# Reshaping a nanobody against a Spirosomataceae protein

A phenylalanine, its flat and oily ring projecting from a helix, sits on the surface of our target, a nucleic acid-binding protein from Spirosomataceae. The binder is a 114-residue nanobody. Every structure and binding outcome here comes from prediction, not measurement.

Target: MILIDTSILIEYFRKQHKNKTLLFKLFSENESLAISVITKYELLIGSNQQQDLFWEFLLQQLTVISLDEAIIDETISIKKELKVKNNEIGLANMIIAAKARFNDFELATLNINHFNKVNRLRIVRI

Starting nanobody: DVQLQESGGGLVQAGGSLRLSCAASGSIDDFDMMGWWRQAPGKEREFVARIVNGGTILLADSVKGRFTISIDSAENTLALQMNRLKPEDTAVYYCFAMGDGQYWGQGTQVTVSS

This is the structural model for those sequences.
Amino acid sequence: MILIDTSILIEYFRKQHKNKTLLFKLFSENESLAISVITKYELLIGSNQQQDLFWEFLLQQLTVISLDEAIIDETISIKKELKVKNNEIGLANMIIAAKARFNDFELATLNINHFNKVNRLRIVRI
Amino acid sequence: DVQLQESGGGLVQAGGSLRLSCAASGSIDDFDMMGWWRQAPGKEREFVARIVNGGTILLADSVKGRFTISIDSAENTLALQMNRLKPEDTAVYYCFAMGDGQYWGQGTQVTVSS
């Protein structure tokens, strides 16, 4: 299972040639892709009416993973680990990293430098 | 102005077959990905099948071995061959295409009686 973050989806939205995006490559190689419920929130909170239709169709092709207590506990662990190293990433990114690490998912992201700070996180190469 | 039009739906007995078609107003070869989704009464829309430019085919687990997705370039259509139909396959089936934009058909009803 591959978990994708908001950066992958925004690249797909912005690029003119959709078949040259990382999202298209991931779809061509995988039966399904997953996002956090937090990623769904981030996409839709800034969306207008036409963009809502774009996201609605795309989201129907994605598995939306809910947030539960186990993921919150993992998020807390990540925050404490990062604090020891004086590294900080935003709460949404910590939750996404927690979902990937707890479930042993690979994470696909364009923000590799942020997520490389998280121990035991498998990041898709390419 | 891309338009997608589904056809081939109808009433069929369990164990039967149907073939759905999706016609596009432009060249179907210009899309990067096409697929089928379905929606049963009172349920959320669910993925059925997807074909990507370059030939990669993905099927939902619930339809693997029973459904086949294909592109007929000569007729400029996307097809869904549905075999060994079950009552739980009863739904409105929607064609979807992705290229320079995202396009959605109006849907065709498939009803499978026991």

Numbering runs sequentially along each chain rather than following an antibody scheme, and CDR1 to CDR3 are the nanobody's variable loops. Each mutant is made from the best design so far and compared with it. Replacements are always in the binder.

## F96K

Binder Phe96 lies in CDR3. The starting design has no reliable placement on the target, so no contacts can be assigned. What is F96K likely to do to binding?

Likely diminish it. The mutant also lacks a dependable pose, leaving no contacts to explain the decline. The starting design stays.

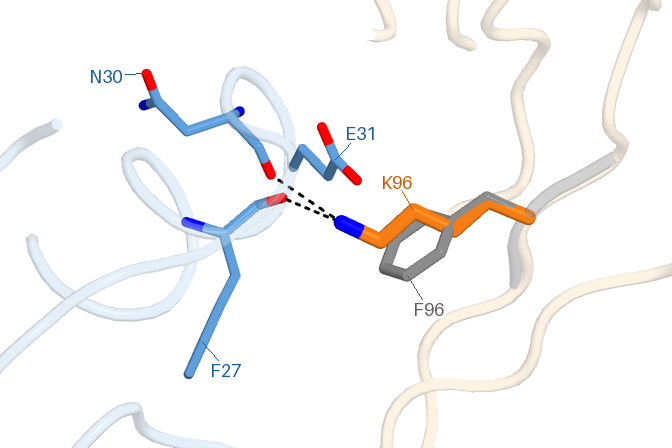
F96K near target Phe27, Asn30 and Glu31, with the old binder laid onto the new pose, the old side chain gray, the new one orange and target residues blue. Each close-up shows one of several predicted models, with close polar atoms joined by dashes; the description keeps to bonds found in a majority of the models.

## R50G and F96H

Binder Arg50, in CDR2, and Phe96 have no established partners. Does pairing R50G with F96H make the binder less effective?

Yes, it is predicted to be less effective. The placement remains uncertain and neither replacement can be singled out, so both are dropped.

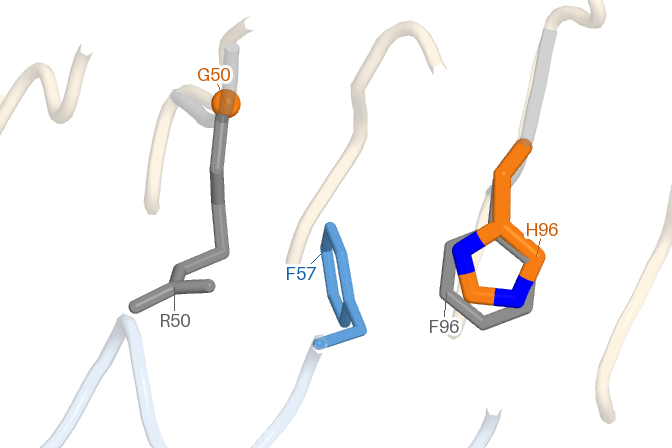
R50G and F96H with target Phe57, the old binder laid onto the new pose.

## D32V and L58V

Binder Asp32, in CDR1, and Leu58, in CDR2, likewise have no assigned contacts. Do D32V and L58V improve affinity?

Yes, predicted affinity improves greatly, and a credible pose appears. Binder Val32 rests against target Asn19 and Phe24, and Val58 against target Ser28 and Glu31. Compact nonpolar side chains may help these loops settle on the surface, though the credit cannot be divided. This mutant becomes the best design so far.

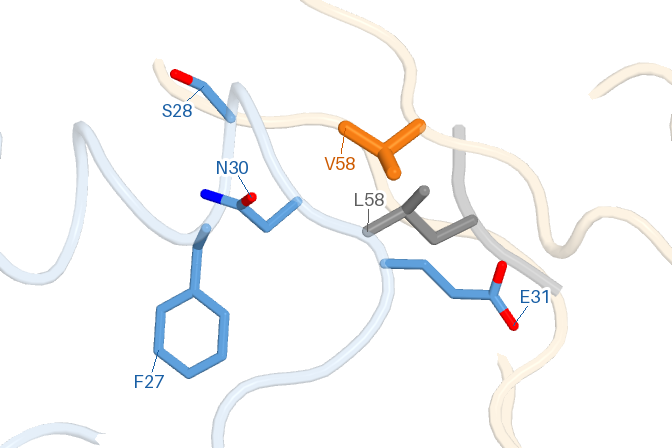
L58V beside target Phe27, Ser28, Asn30 and Glu31.

## V58N and Q102M

Binder Val58 meets target Ser28 and Glu31, while Gln102, in CDR3, lies against target Phe54 and Phe57. How are V58N and Q102M likely to affect binding?

They likely diminish it sharply, and the pose dissolves. One replacement makes a nonpolar contact polar and the other does the reverse, so either could be responsible. Neither is kept.

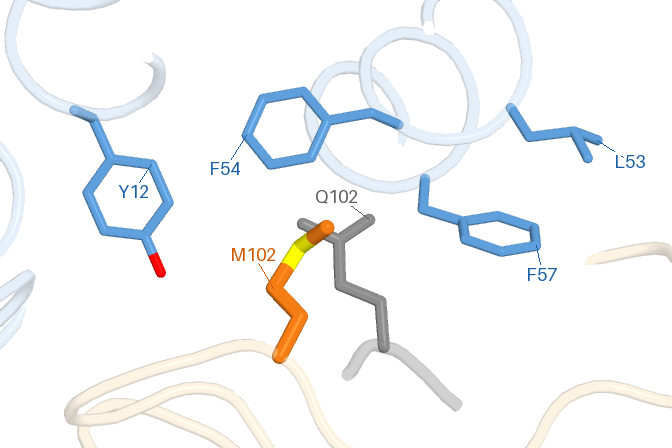
Q102M among target Tyr12, Leu53, Phe54 and Phe57.

## F96W and Y103F

Binder Phe96 presses against target Phe57 and Gln61, and Tyr103, also in CDR3, only grazes that Phe57. Do F96W and Y103F render the binder less effective?

Yes, far less effective in the model, with no trustworthy placement. Tryptophan's larger ring may crowd the interface, but the loss of tyrosine's hydroxyl could also matter. Both are discarded.

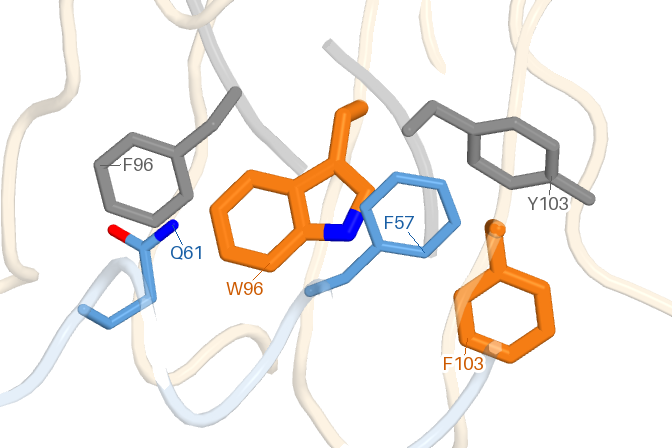
F96W and Y103F near target Phe57 and Gln61.

## Q102N

Binder Gln102 contacts target Phe54 and Phe57. Does shortening it by one carbon, with Q102N, raise affinity?

Yes, computed affinity rises. Asn102 keeps target Phe57 and gives up Phe54. Elsewhere, binder Val52 gains contact with target Phe24 as binder Met98 loses it. The shorter amide may let the nanobody seat itself a little differently. Q102N joins the best design so far.

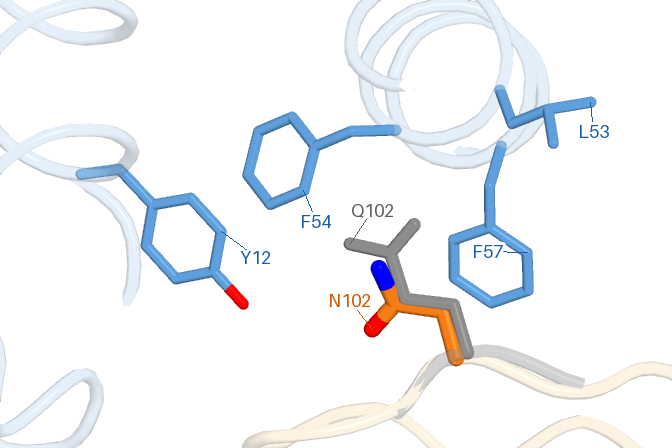
Q102N among target Tyr12, Leu53, Phe54 and Phe57.

## N102S

Binder Asn102 rests on target Phe57. What should N102S do to binding?

Likely diminish it. Ser102 still reaches target Phe57, and binder Val32 picks up target Lys18, so the contacts alone do not explain the drop. Serine may simply cover less of the ring than an amide does. Asn102 stays.

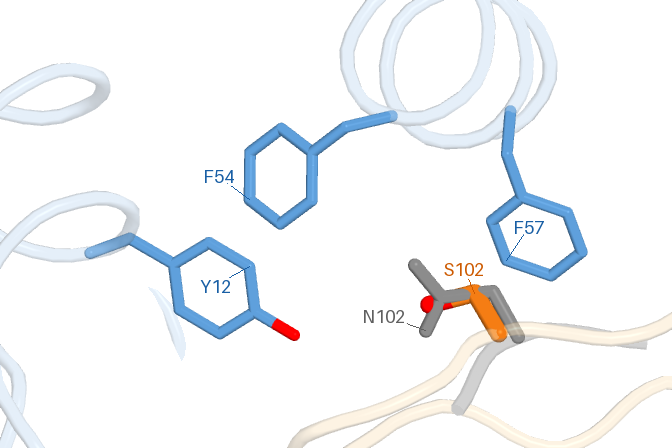
N102S near target Tyr12, Phe54 and Phe57.

## N53Y and V58S

In CDR2, binder Asn53 lies against target Asn19, and Val58 against target Ser28. Is the binder less effective with N53Y and V58S?

Yes, it is expected to be much less effective. Tyr53 only brushes target Phe24, and Ser58 hardly reaches target Glu31. The backbone of binder Gly99 gains a hydrogen bond to target Tyr12, but binder Trp104 loses its packing against target Gln60. Looser CDR2 packing plausibly outweighs the new bond, and both replacements are set aside.

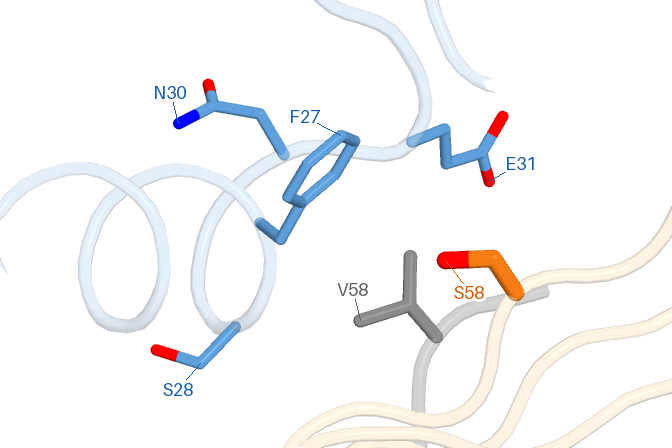
V58S beside target Phe27, Ser28, Asn30 and Glu31.

## N102V

Binder Asn102 still sits against target Phe57. Would N102V improve affinity?

No, predicted affinity drops steeply and the pose becomes unreliable. A nonpolar side chain might seem a natural partner for a ring, but valine branches close to the backbone and lacks an amide, either of which could unsettle CDR3. Asn102 is retained.

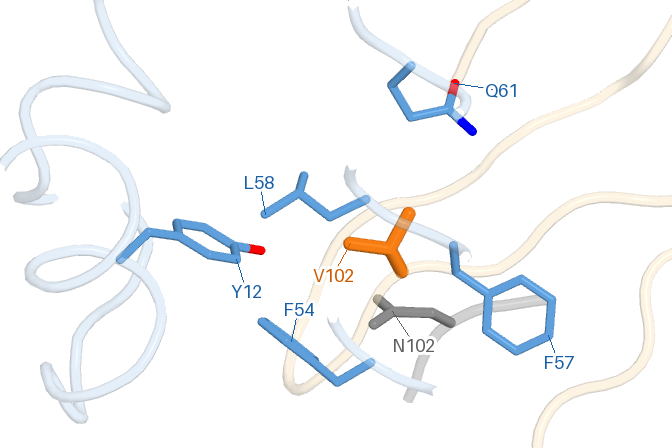
N102V among target Tyr12, Phe54, Phe57, Leu58 and Gln61.

## F96E and Y103F

Binder Phe96 contacts target Phe57 and Gln61, with Tyr103 skimming that Phe57. What are F96E and Y103F likely to do to binding?

Likely diminish it severely, leaving no convincing pose. Burying glutamate's charge against an aromatic ring is probably costly. However, Y103F also accompanies F96W above, so it could contribute to both declines. Neither replacement is adopted.

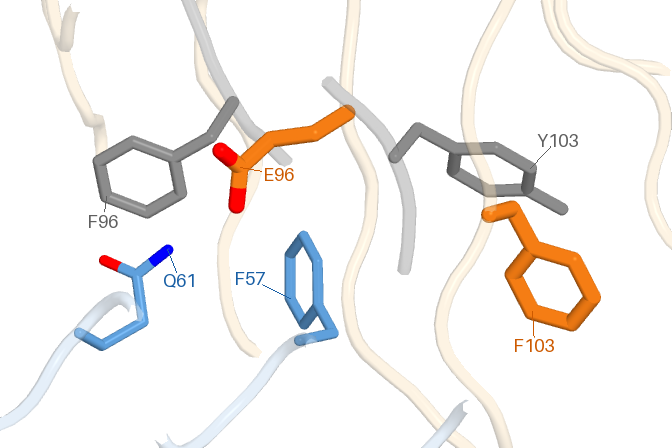
F96E and Y103F near target Phe57 and Gln61.

## V58L and L59T

Binder Val58 packs against target Ser28, and its CDR2 neighbor Leu59 lightly touches target Glu31. Do V58L and L59T make the binder less effective?

Yes, far less effective by prediction, and the placement is lost. Leu58 also occurs in the unplaced starting design, which suggests that valine fits better here, although L59T clouds the comparison. Val58 and Leu59 stay.

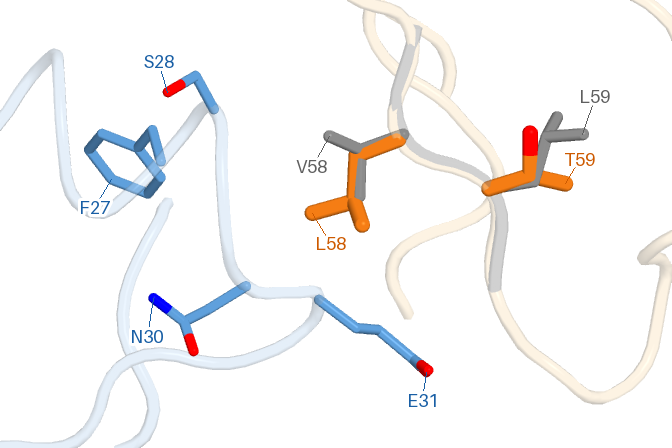
V58L and L59T near target Phe27, Ser28, Asn30 and Glu31, the mutant laid onto the earlier design's pose.

## V32D and T56I

Binder Val32 contacts target Asn19 and Phe24, and Thr56, in CDR2, contacts target Ser28. Do V32D and T56I improve affinity?

Yes, modelled affinity improves. Asp32 and Ile56 keep the same partners, so the contacts do not reveal why. Isoleucine may offer target Ser28 more packing surface, but its effect is not isolated. The return of the original aspartate shows that the pose can form without Val32, hinting that L58V matters more in the earlier gain. This mutant is now the best design so far.

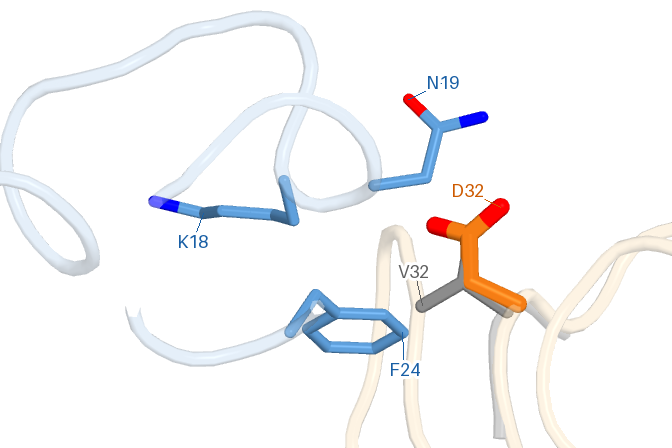
V32D beside target Lys18, Asn19 and Phe24.

## G99T

Binder Gly99, in CDR3, makes only glancing contact with target Lys18. What is the likely effect of G99T on binding?

It likely diminishes it greatly, and no reliable pose remains. So faint a contact explains little. Glycine may instead allow a backbone bend that threonine cannot comfortably adopt. Gly99 is kept.

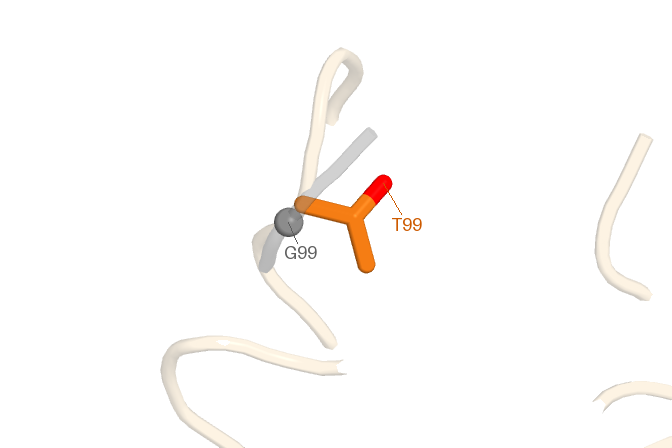
G99T, with no target residue close enough to be drawn.

## R50M and F96T

Binder Arg50 hydrogen-bonds to the backbone of target Phe27, Asn30 and Glu31 and also packs against that Phe27. Binder Phe96 meets target Phe57 and Gln61. Do R50M and F96T leave the binder less effective?

Yes, predicted binding is far weaker, without a credible placement. Methionine's side chain cannot donate arginine's hydrogen bonds, and threonine offers much less surface than a ring. Either loss might suffice, and both replacements are rejected.

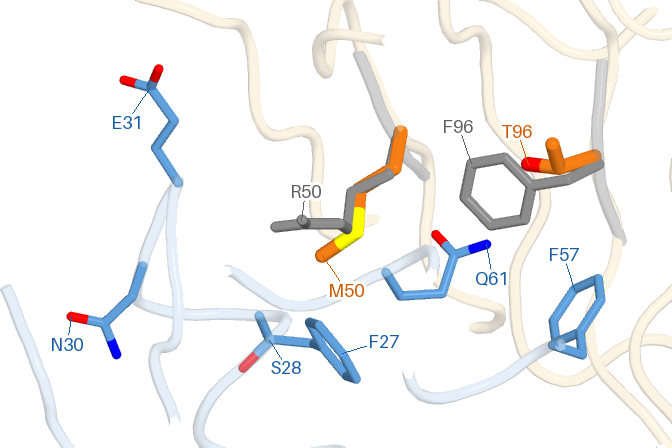
R50M and F96T near target Phe27, Ser28, Asn30, Glu31, Phe57 and Gln61, the mutant laid onto the earlier design's pose.

## N102V alongside Asp32 and Ile56

Binder Asn102 continues to contact target Phe57. Does N102V improve affinity in this updated design?

No, computed affinity again falls steeply, though this time a pose survives. Val102 lies against target Phe54 instead. Binder Trp37 gains target Phe57 but loses its hydrogen bond to target Gln61, while binder Ile56 and Val58 both leave target Ser28. Valine appears to shift the whole nanobody at the expense of CDR2. Asn102 remains.

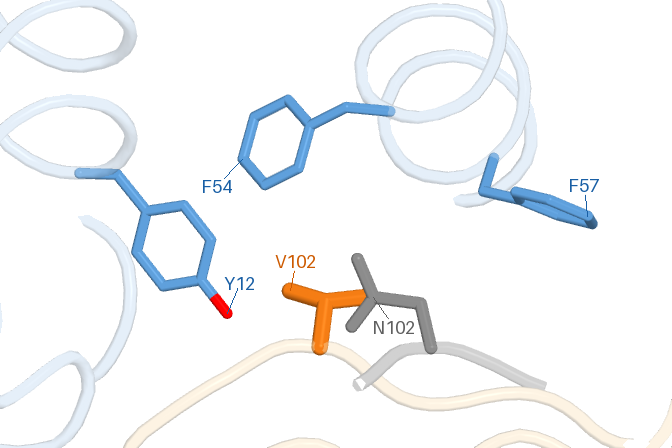
N102V near target Tyr12, Phe54 and Phe57.

## N53P

Binder Asn53 now only just reaches target Asn19. What is N53P likely to do to binding?

Likely diminish it drastically, with no dependable pose. Proline restricts the backbone and removes its hydrogen-bond donor, so a distorted CDR2 seems a likelier cause than the small lost contact. Asn53 stays.

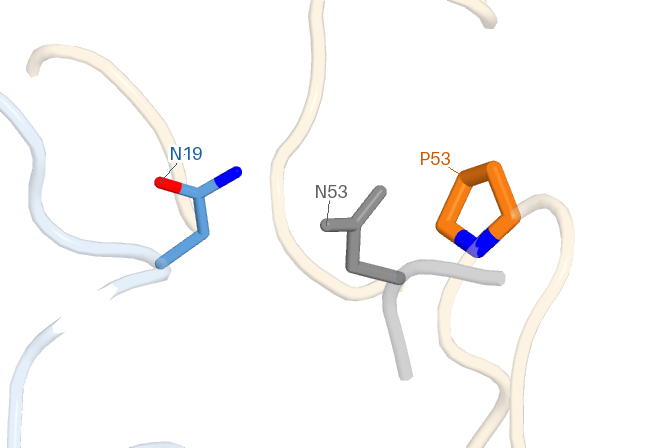
N53P near target Asn19, the mutant laid onto the earlier design's pose.

## What this target wants

The best design overall differs from the start by T56I, L58V and Q102N. It is predicted to bind far better, with moderate confidence in its interface.

Final nanobody: DVQLQESGGGLVQAGGSLRLSCAASGSIDDFDMMGWWRQAPGKEREFVARIVNGGIIVLADSVKGRFTISIDSAENTLALQMNRLKPEDTAVYYCFAMGDGNYWGQGTQVTVSS

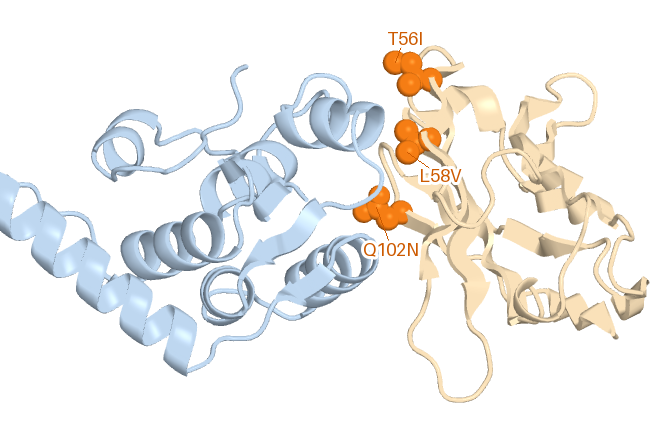
The whole final complex, with the target pale blue, the binder pale orange and side chains that differ from the start as orange spheres.

Around target Phe57 and Gln61, the predictions favor phenylalanine at binder position 96 and a short amide at 102. Binder Met98 spans target Tyr12, Phe24, Phe57 and Gln61. The framework contributes too: binder Trp37 hydrogen-bonds to target Gln61, and Trp104 to target Gln60.

Along the stretch from target Phe24 to Glu31, they favor arginine at binder position 50 for backbone hydrogen bonds, and branched nonpolar Ile56 and Val58 against target Ser28. Binder Met33 and Val52 add nonpolar cover for target Phe24, while position 32 accepts aspartate or valine. Binder Phe47 and Asp61 meet target Glu31, the aspartate through a backbone hydrogen bond despite their like charges.

The predictions disfavor valine or serine at binder position 102, lysine at 96, threonine at 99 and proline at 53. Other departures from Arg50, Val58 and Phe96 also fare poorly, but they occur only in pairs of replacements, so those preferences are less certain.